Side-chain changes in a minibinder against a PadR domain protein

The target is the transcription regulator PadR C-terminal domain-containing protein from Ligilactobacillus murinus.

Target sequence: MTKTLDDFLGTHFIYTYDNGWEYEWYAKNDHTVDYRIHRGMVAGRWVKDQPAYITMITEGVYKVAWTEPTAPELHPLFQNQIDLIACQLEYLKKRKHLLFEDSSYIQAHFGHYLILNRAIARQEGQLKWLPKTYTDLIER

Starting binder sequence: VVYEFVRARARRADPGGARPDLDDDDFYVLVERLDPRDPWADVLLVSADREALREAARRLEALR

Modelled complex:
């Protein structure tokens, strides 16, 4: 069966790096991808309409190359992610304050308390990491 | 620049679906990374044929 580029366009593919990061790409058309990261950051949010170059380099083998965004194109992408994580962090902190003011309640629900604290720490780390990574990318 | 073999799954998205179902087809992905400790990648090579993917990667490496 002869494979063409059209057999690949319109597909989603999910892959996992050996470090555990899981990505989903959507080959929207031959010049555009959408992607999202399922683990490690804000889960499930799509980054849409990213410029790409998609071609079949030999039968059944597809190359997906994407143009590294310029600084003006990168800023809103990073800022949107920062704003989203900040919003989630604010929600988690409010939930912690609401649920876990009382030490006796913490002792009775210690597993939930630990899970919430880990989620907060993860989001705080992301808020430190993202601006630094953006700066490194534009100043490299 | 590093190529890394990553096993993947793929399926065609249904119009209007919130999340596509993965099908049983195996796909293989090679990823060119600028820094092996950074999850960002500039280029993906994707195929259901593992050996064709490896051969394509060898040809691209030879051109560098």
């Amino acid at each position: 069966m002869t494979k063409t580029l059209d057999d690949f366009l319109g597909t989603h593919f999910i892959y996992t790096y050996d470090n555990g990061w899981e990505y989903e790409w959507y080959a929207k058309n031959d010049h555009t991808v959408d992607y999202r990261i399922h683990r490690g950051m804000v889960a499930g949010r799509w980054v849409k309409d990213q410029p790409a170059y998609i071609t079949m380099i030999t039968e059944g083998v597809y190359k997906v190359a994407w143009t590294e965004p310029t600084a003006p194109e990168l800023h809103p992408l990073f800022q949107n992610q920062i704003d989203l994580i900040a919003c989630q962090l604010e929600y988690l902190k409010k939930r912690k304050h609401l649920l876990f003011e009382d030490s006796s309640y913490i002792q009775a629900h210690f597993g939930h308390y630990l899970i919430l604290n880990r989620a907060i720490a993860r989001q705080e780390g992301q808020l430190k990491w993202l601006p630094k990574t953006y700066t490194d990318l534009i100043e490299r | 620049v590093v190529y890394e073999f990553v096993r993947a799954r793929a399926r065609r998205a249904d119009p209007g679906g919130a999340r596509p179902d993965l099908d049983d087809d195996d796909f293989y992905v090679l990823v060119e990374r600028l820094d092996p400790r950074d999850p960002w990648a500039d280029v993906l090579l994707v195929s259901a044929d593992r050996e064709a993917l490896r051969e394509a990667a060898r040809r691209l490496e030879a051109l560098r």

All structures and outcomes here are computed by a structure prediction model, not measured, and real binding may differ.

The first variant, R11T+L44F in the binder, is predicted to be tolerated, with no clear gain or loss. Position 11, in the binder's first strand, keeps its backbone hydrogen bond to target H12, a bond that needs no particular side chain. In the third strand, F44 lies against target F13, Y15 and W25 as leucine does, and also reaches V64. A few hydrogen bonds appear elsewhere while some packing disappears, so the effects may cancel. The starting design remains the baseline, the best design so far on which each variant is built.

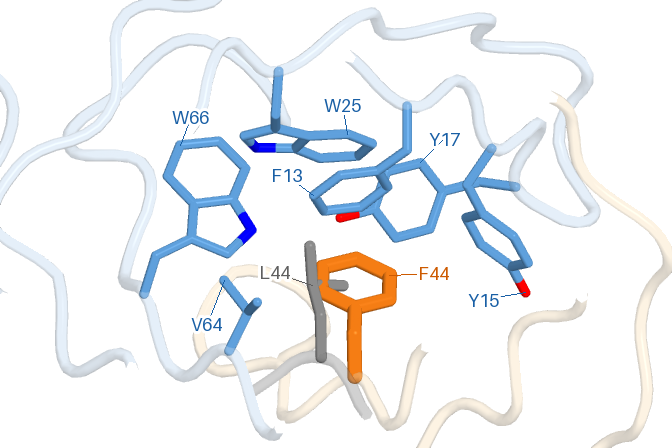
L44F is shown with the old side chain in gray, the new one in orange, and target residues including F13, Y15, W25 and V64 in blue. In every panel, a dashed line is a polar contact in that particular model; a bond that most other predictions lack is treated as absent in the text.

With V43S, predicted affinity is much higher. This third-strand side chain moves its contact from target K63 to A65. Elsewhere, binder R9 gains a salt bridge to target E22, binder A13 meets target Y26, and binder F27 meets target F8. A small polar residue in place of a branched one may let the whole binder settle more closely. V43S joins the baseline.

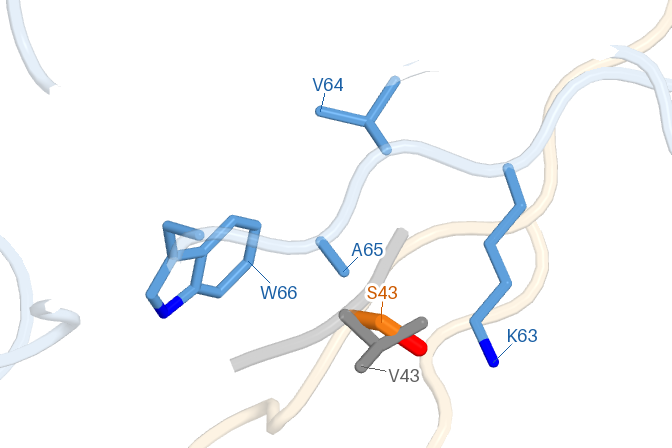
V43S is shown beside target K63, V64, A65 and W66.

V46A+L53M is computed to be strongly unfavorable. In the baseline, binder V46 pairs its backbone with target Y62 and rests against the rings of target F8 and F13, while L53 in the binder's helix only grazes target V61. The variant cannot be placed reliably on the target. Alanine plausibly leaves a gap beside those rings, though the methionine may share the blame.

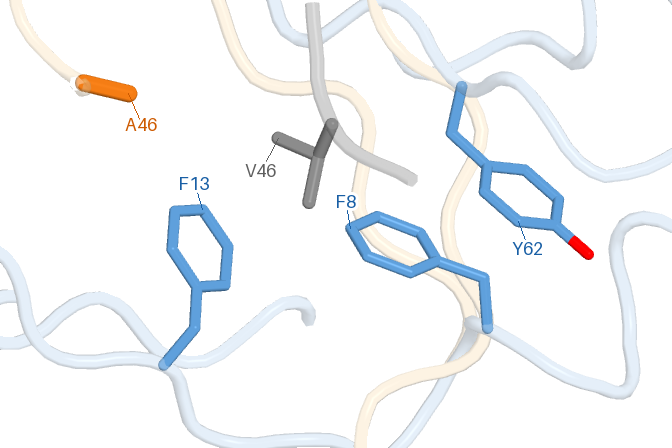
V46A is laid onto the earlier design's pose, near target F8, F13 and Y62.

Predicted affinity is lower for V6M+A8L. Both first-strand positions originally contact target Y15. Binder M6 finds no stable partner, whereas L8 spans target Y15 and Y17. The binder also shifts: its R11 replaces R9 as the backbone partner of target I14, its A13 pairs with target H12, and the salt bridge to target E22 goes. The larger side chains may together push the strand out of its earlier register.

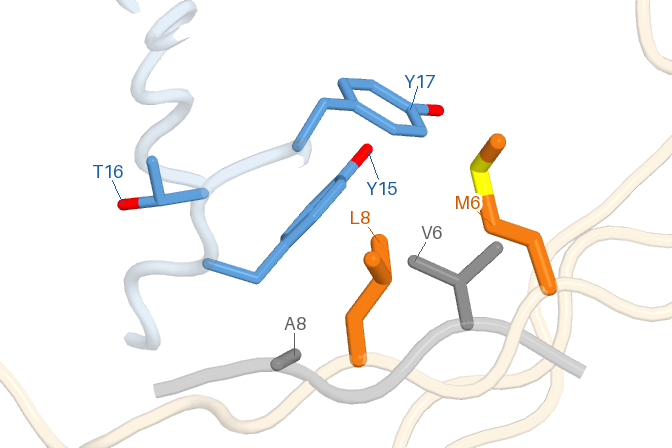
V6M and A8L are shown near target Y15, T16 and Y17, with the old binder laid onto the new pose.

P20N+F27W+V31A+L60K is predicted to be severely damaging. Binder P20, V31 and L60 only brush the target, but F27, in the second strand, sits against target F8. Tryptophan may be too large there, or the other changes may unsettle the binder's own fold. No dependable complex emerges, and the four effects cannot be separated.

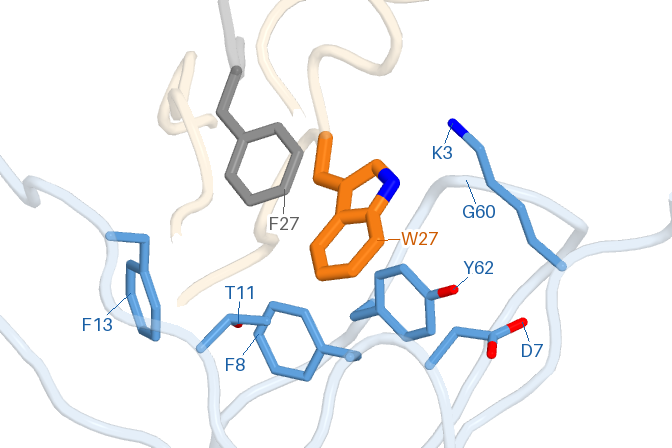
F27W is shown with nearby target residues including F8, F13 and Y62.

V6Y+R11W is predicted to be advantageous. Where valine touches only target Y15, binder Y6 extends along Y15, T16 and Y17. Binder W11 retains the backbone bond to target H12 and adds side-chain packing against H12, I14 and E24. Flat aromatic rings can cover a broad patch of a sheet's surface, which probably helps here, although this variant does not divide the credit. Both changes are carried forward.

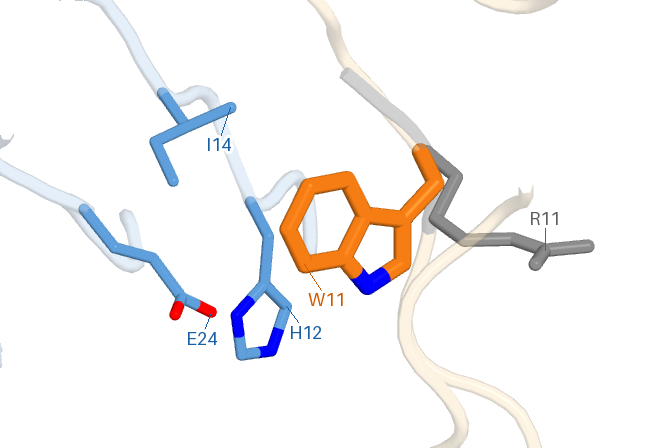
R11W is shown against target H12, I14 and E24.

For L44S, predicted affinity is far lower. The baseline leucine sits among target F13, W25 and W66, with its backbone bonded to target V64. With serine, the model finds no convincing bound arrangement. Serine could make the same backbone bond, so the likely cause is the loss of a hydrophobic side chain in this aromatic cluster. That fits the earlier tolerance of phenylalanine.

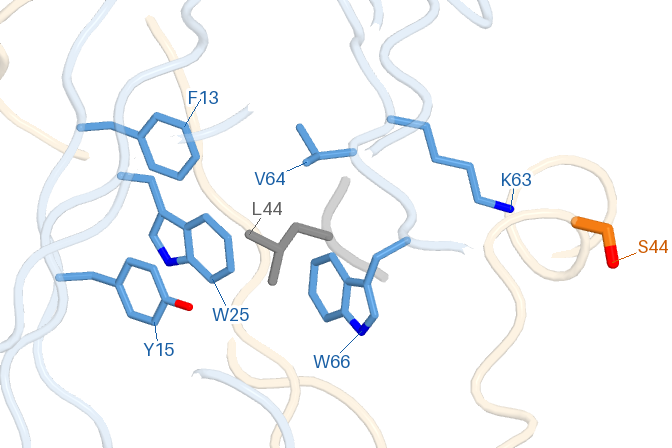
L44S is laid onto the earlier design's pose, among target F13, W25, V64 and W66.

A8G+A48N is computed to be about neutral. Binder position 8 stays in marginal contact with target I14 and Y15 even without its methyl group. In a binder loop, N48 gains a hydrogen bond to target K3. Such bonds often bring little when water can satisfy both partners, which may be the case here. The baseline is unchanged.

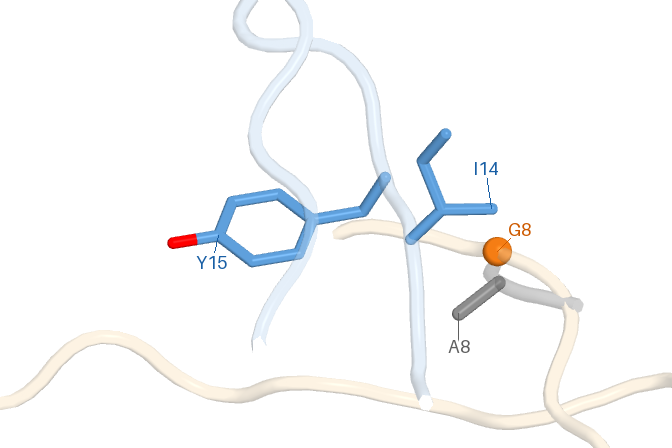
A8G is shown next to target I14 and Y15.

V29M is computed to be unfavorable. This second-strand residue contacts target F13 and Y15 as either valine or methionine, but its neighbors lose ground: binder F27 leaves target F13, and binder V46 no longer packs against target Y62. Compact, beta-branched valine suits a strand, and the longer methionine may crowd the shared hydrophobic patch.

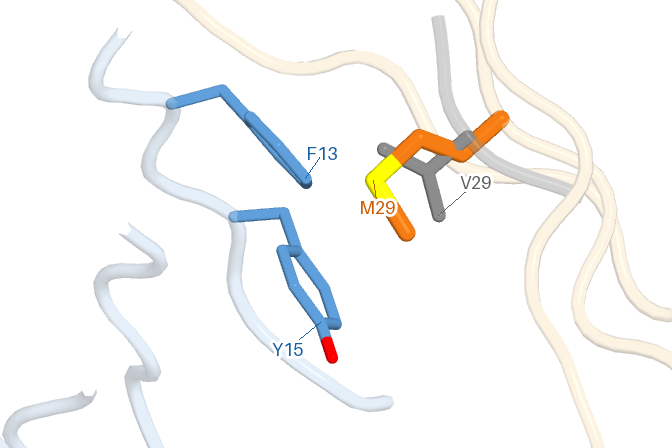
V29M is shown facing target F13 and Y15.

A56G leaves predicted affinity about the same. The binder's helix loses the alanine's contact with target V61, while binder L60 gains one with target I57. This exchange suggests some latitude in how the helix meets the target. The baseline keeps alanine.

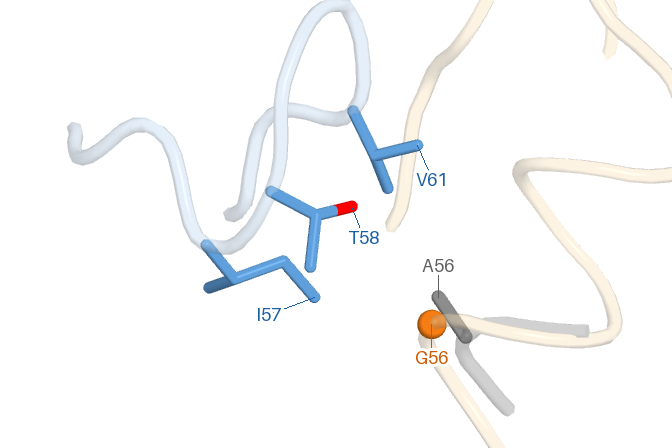
A56G is shown near target I57, T58 and V61.

R12L+V46D is predicted to be highly damaging. In the baseline, binder R12 hydrogen-bonds to the backbone of target D7 and L9, and binder V46 nestles among target F8, F13 and Y62. The variant has no trustworthy placement. Burying a charged aspartate among aromatic rings is costly and is a likely cause, but losing the arginine may also matter.

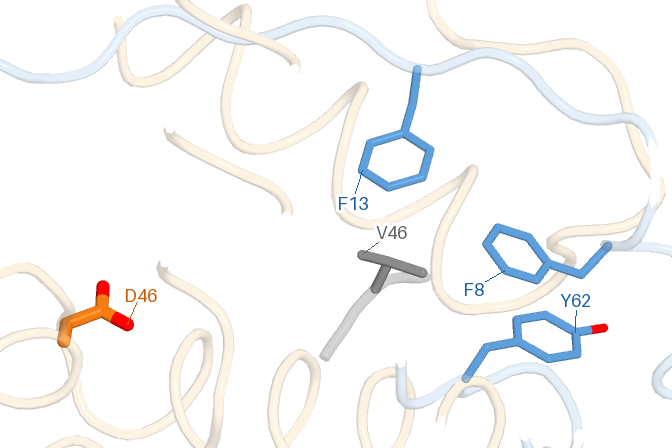
V46D is laid onto the earlier design's pose, beside target F8, F13 and Y62.

With Y6H+A8W+W40K+V46W, predicted affinity is much lower. The changes replace binder Y6 along target Y15 to Y17, enlarge the lightly engaged position 8, remove a loop tryptophan that touches target E73 and L77, and put a very large ring at position 46. The model cannot settle on a complex. Overfilling the space beside target F8, F13 and Y62 is one possible reason among several.

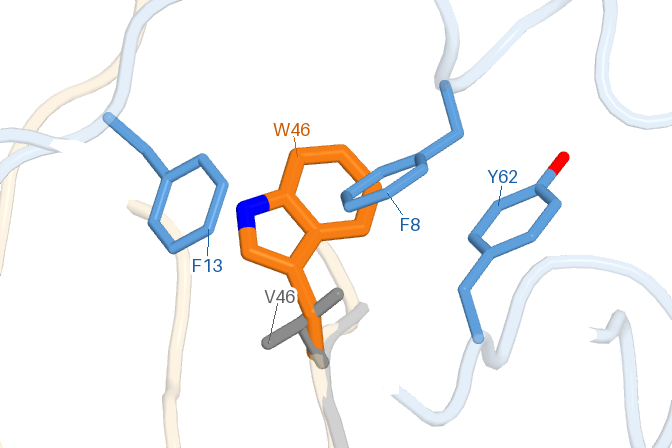
V46W is shown with target F8, F13 and Y62.

R33W+S43Y+L45I+L60E is computed to be unfavorable. Binder W33 has no lasting target contact, Y43 reaches target K63 as well as A65, and position 45 moves from target K63 to I57. In the helix, binder E60 forms a salt bridge with target K63. Meanwhile, packing is lost between binder A41 and target W66 and between binder V46 and target Y62. Those losses may outweigh the additions, but the contacts give no clear explanation.

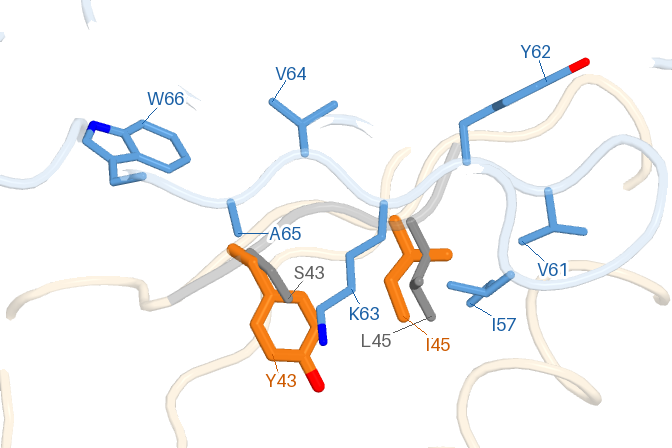
S43Y and L45I are shown near target I57, K63 and A65.

W11L is predicted to be damaging. Leucine keeps the backbone bond and touches the same target residues, H12, I14 and E24. However, binder A10 loses target F13, and binder R12 loses its bonds to target D7 and L9, which new contacts from binder A8 and R33 apparently do not offset. The broad tryptophan ring may hold this end of the strand in position better than leucine can, and W11 stays.

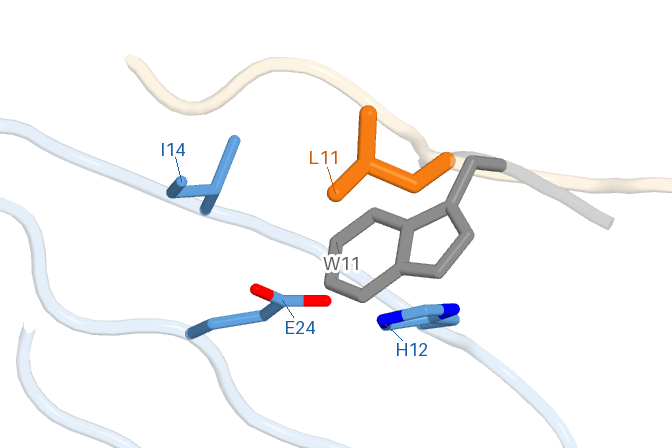
W11L is shown against target H12, I14 and E24.

Predicted affinity is higher with A13G+P15G+G16P+D42P. Binder positions 15 and 16 previously make no consistent contact. Now the G15 backbone hydrogen-bonds to target H12 and Y26, and P16 rests on target Y26, D34 and W46. Binder G13 keeps the bond to target G10, while P42 restores a backbone bond to target W66 seen in the starting design. Glycine permits unusual turns and proline restricts motion, so together they may shape the loops to fit. All four enter the baseline, with the credit undivided.

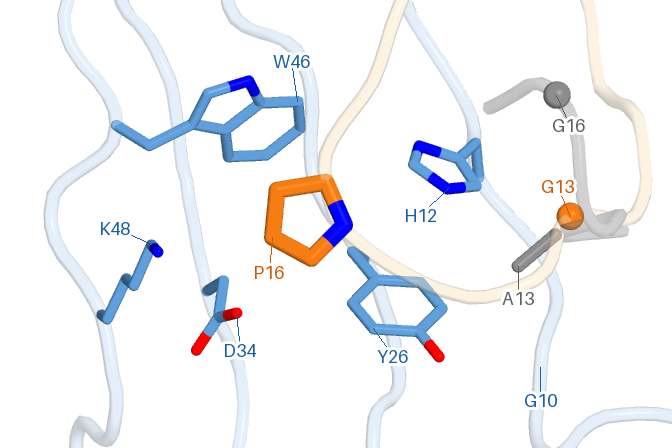
G16P and A13G are shown near target G10, Y26, D34 and W46, with the old binder laid onto the new pose.

L44V is computed to be unfavorable. Valine keeps the backbone bond to target V64 and touches target F13, V64 and W66, but no longer reaches W25. Binder P16, F27 and V46 also lose some packing. The effect is milder than with serine, suggesting that hydrophobic character preserves the site while a longer side chain fills it better. Leucine stays.

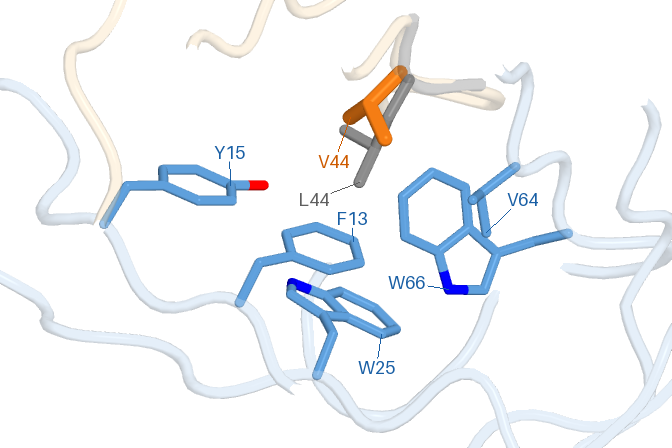
L44V is shown among target F13, W25, V64 and W66.

The best design overall carries V6Y+R11W+A13G+P15G+G16P+D42P+V43S, and its predicted affinity is far higher than that of the starting design.

Final binder sequence: VVYEFYRARAWRGDGPGARPDLDDDDFYVLVERLDPRDPWAPSLLVSADREALREAARRLEALR

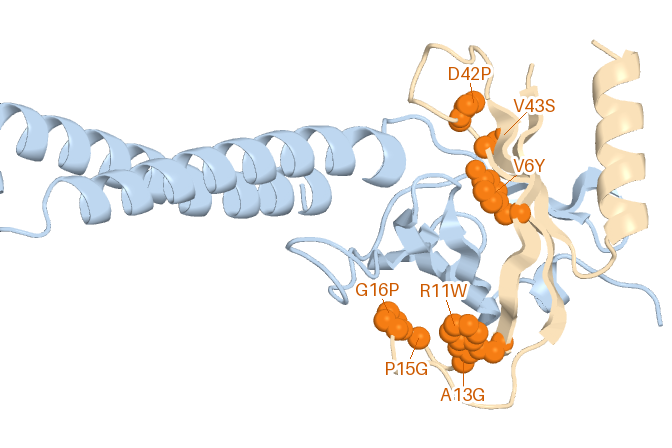
The final complex is shown with the target in pale blue, the binder in pale orange, and side chains that differ from the start as orange spheres.

The predictions favor a binder that pairs its backbone with two stretches of the target: binder positions 9, 11 and 13 with target I14, H12 and G10, and binder positions 42, 44 and 46 with target W66, V64 and Y62. Hydrophobic side chains cover the aromatic patch around target F13. Binder position 44 does well with leucine and appears to accept phenylalanine, valine is preferred to methionine at 29, and F27 and V46 are best retained, although both are changed only alongside other residues.

Around this core, the predictions favor small serine at binder position 43, aromatic residues at 6 and 11, and glycine and proline loops that reach target Y26, W46 and W66. They argue against short or polar residues at 44 and leucine at 11. Less certainly, they also argue against shrinking, charging or greatly enlarging position 46, and against first-strand changes that shift the backbone pairing.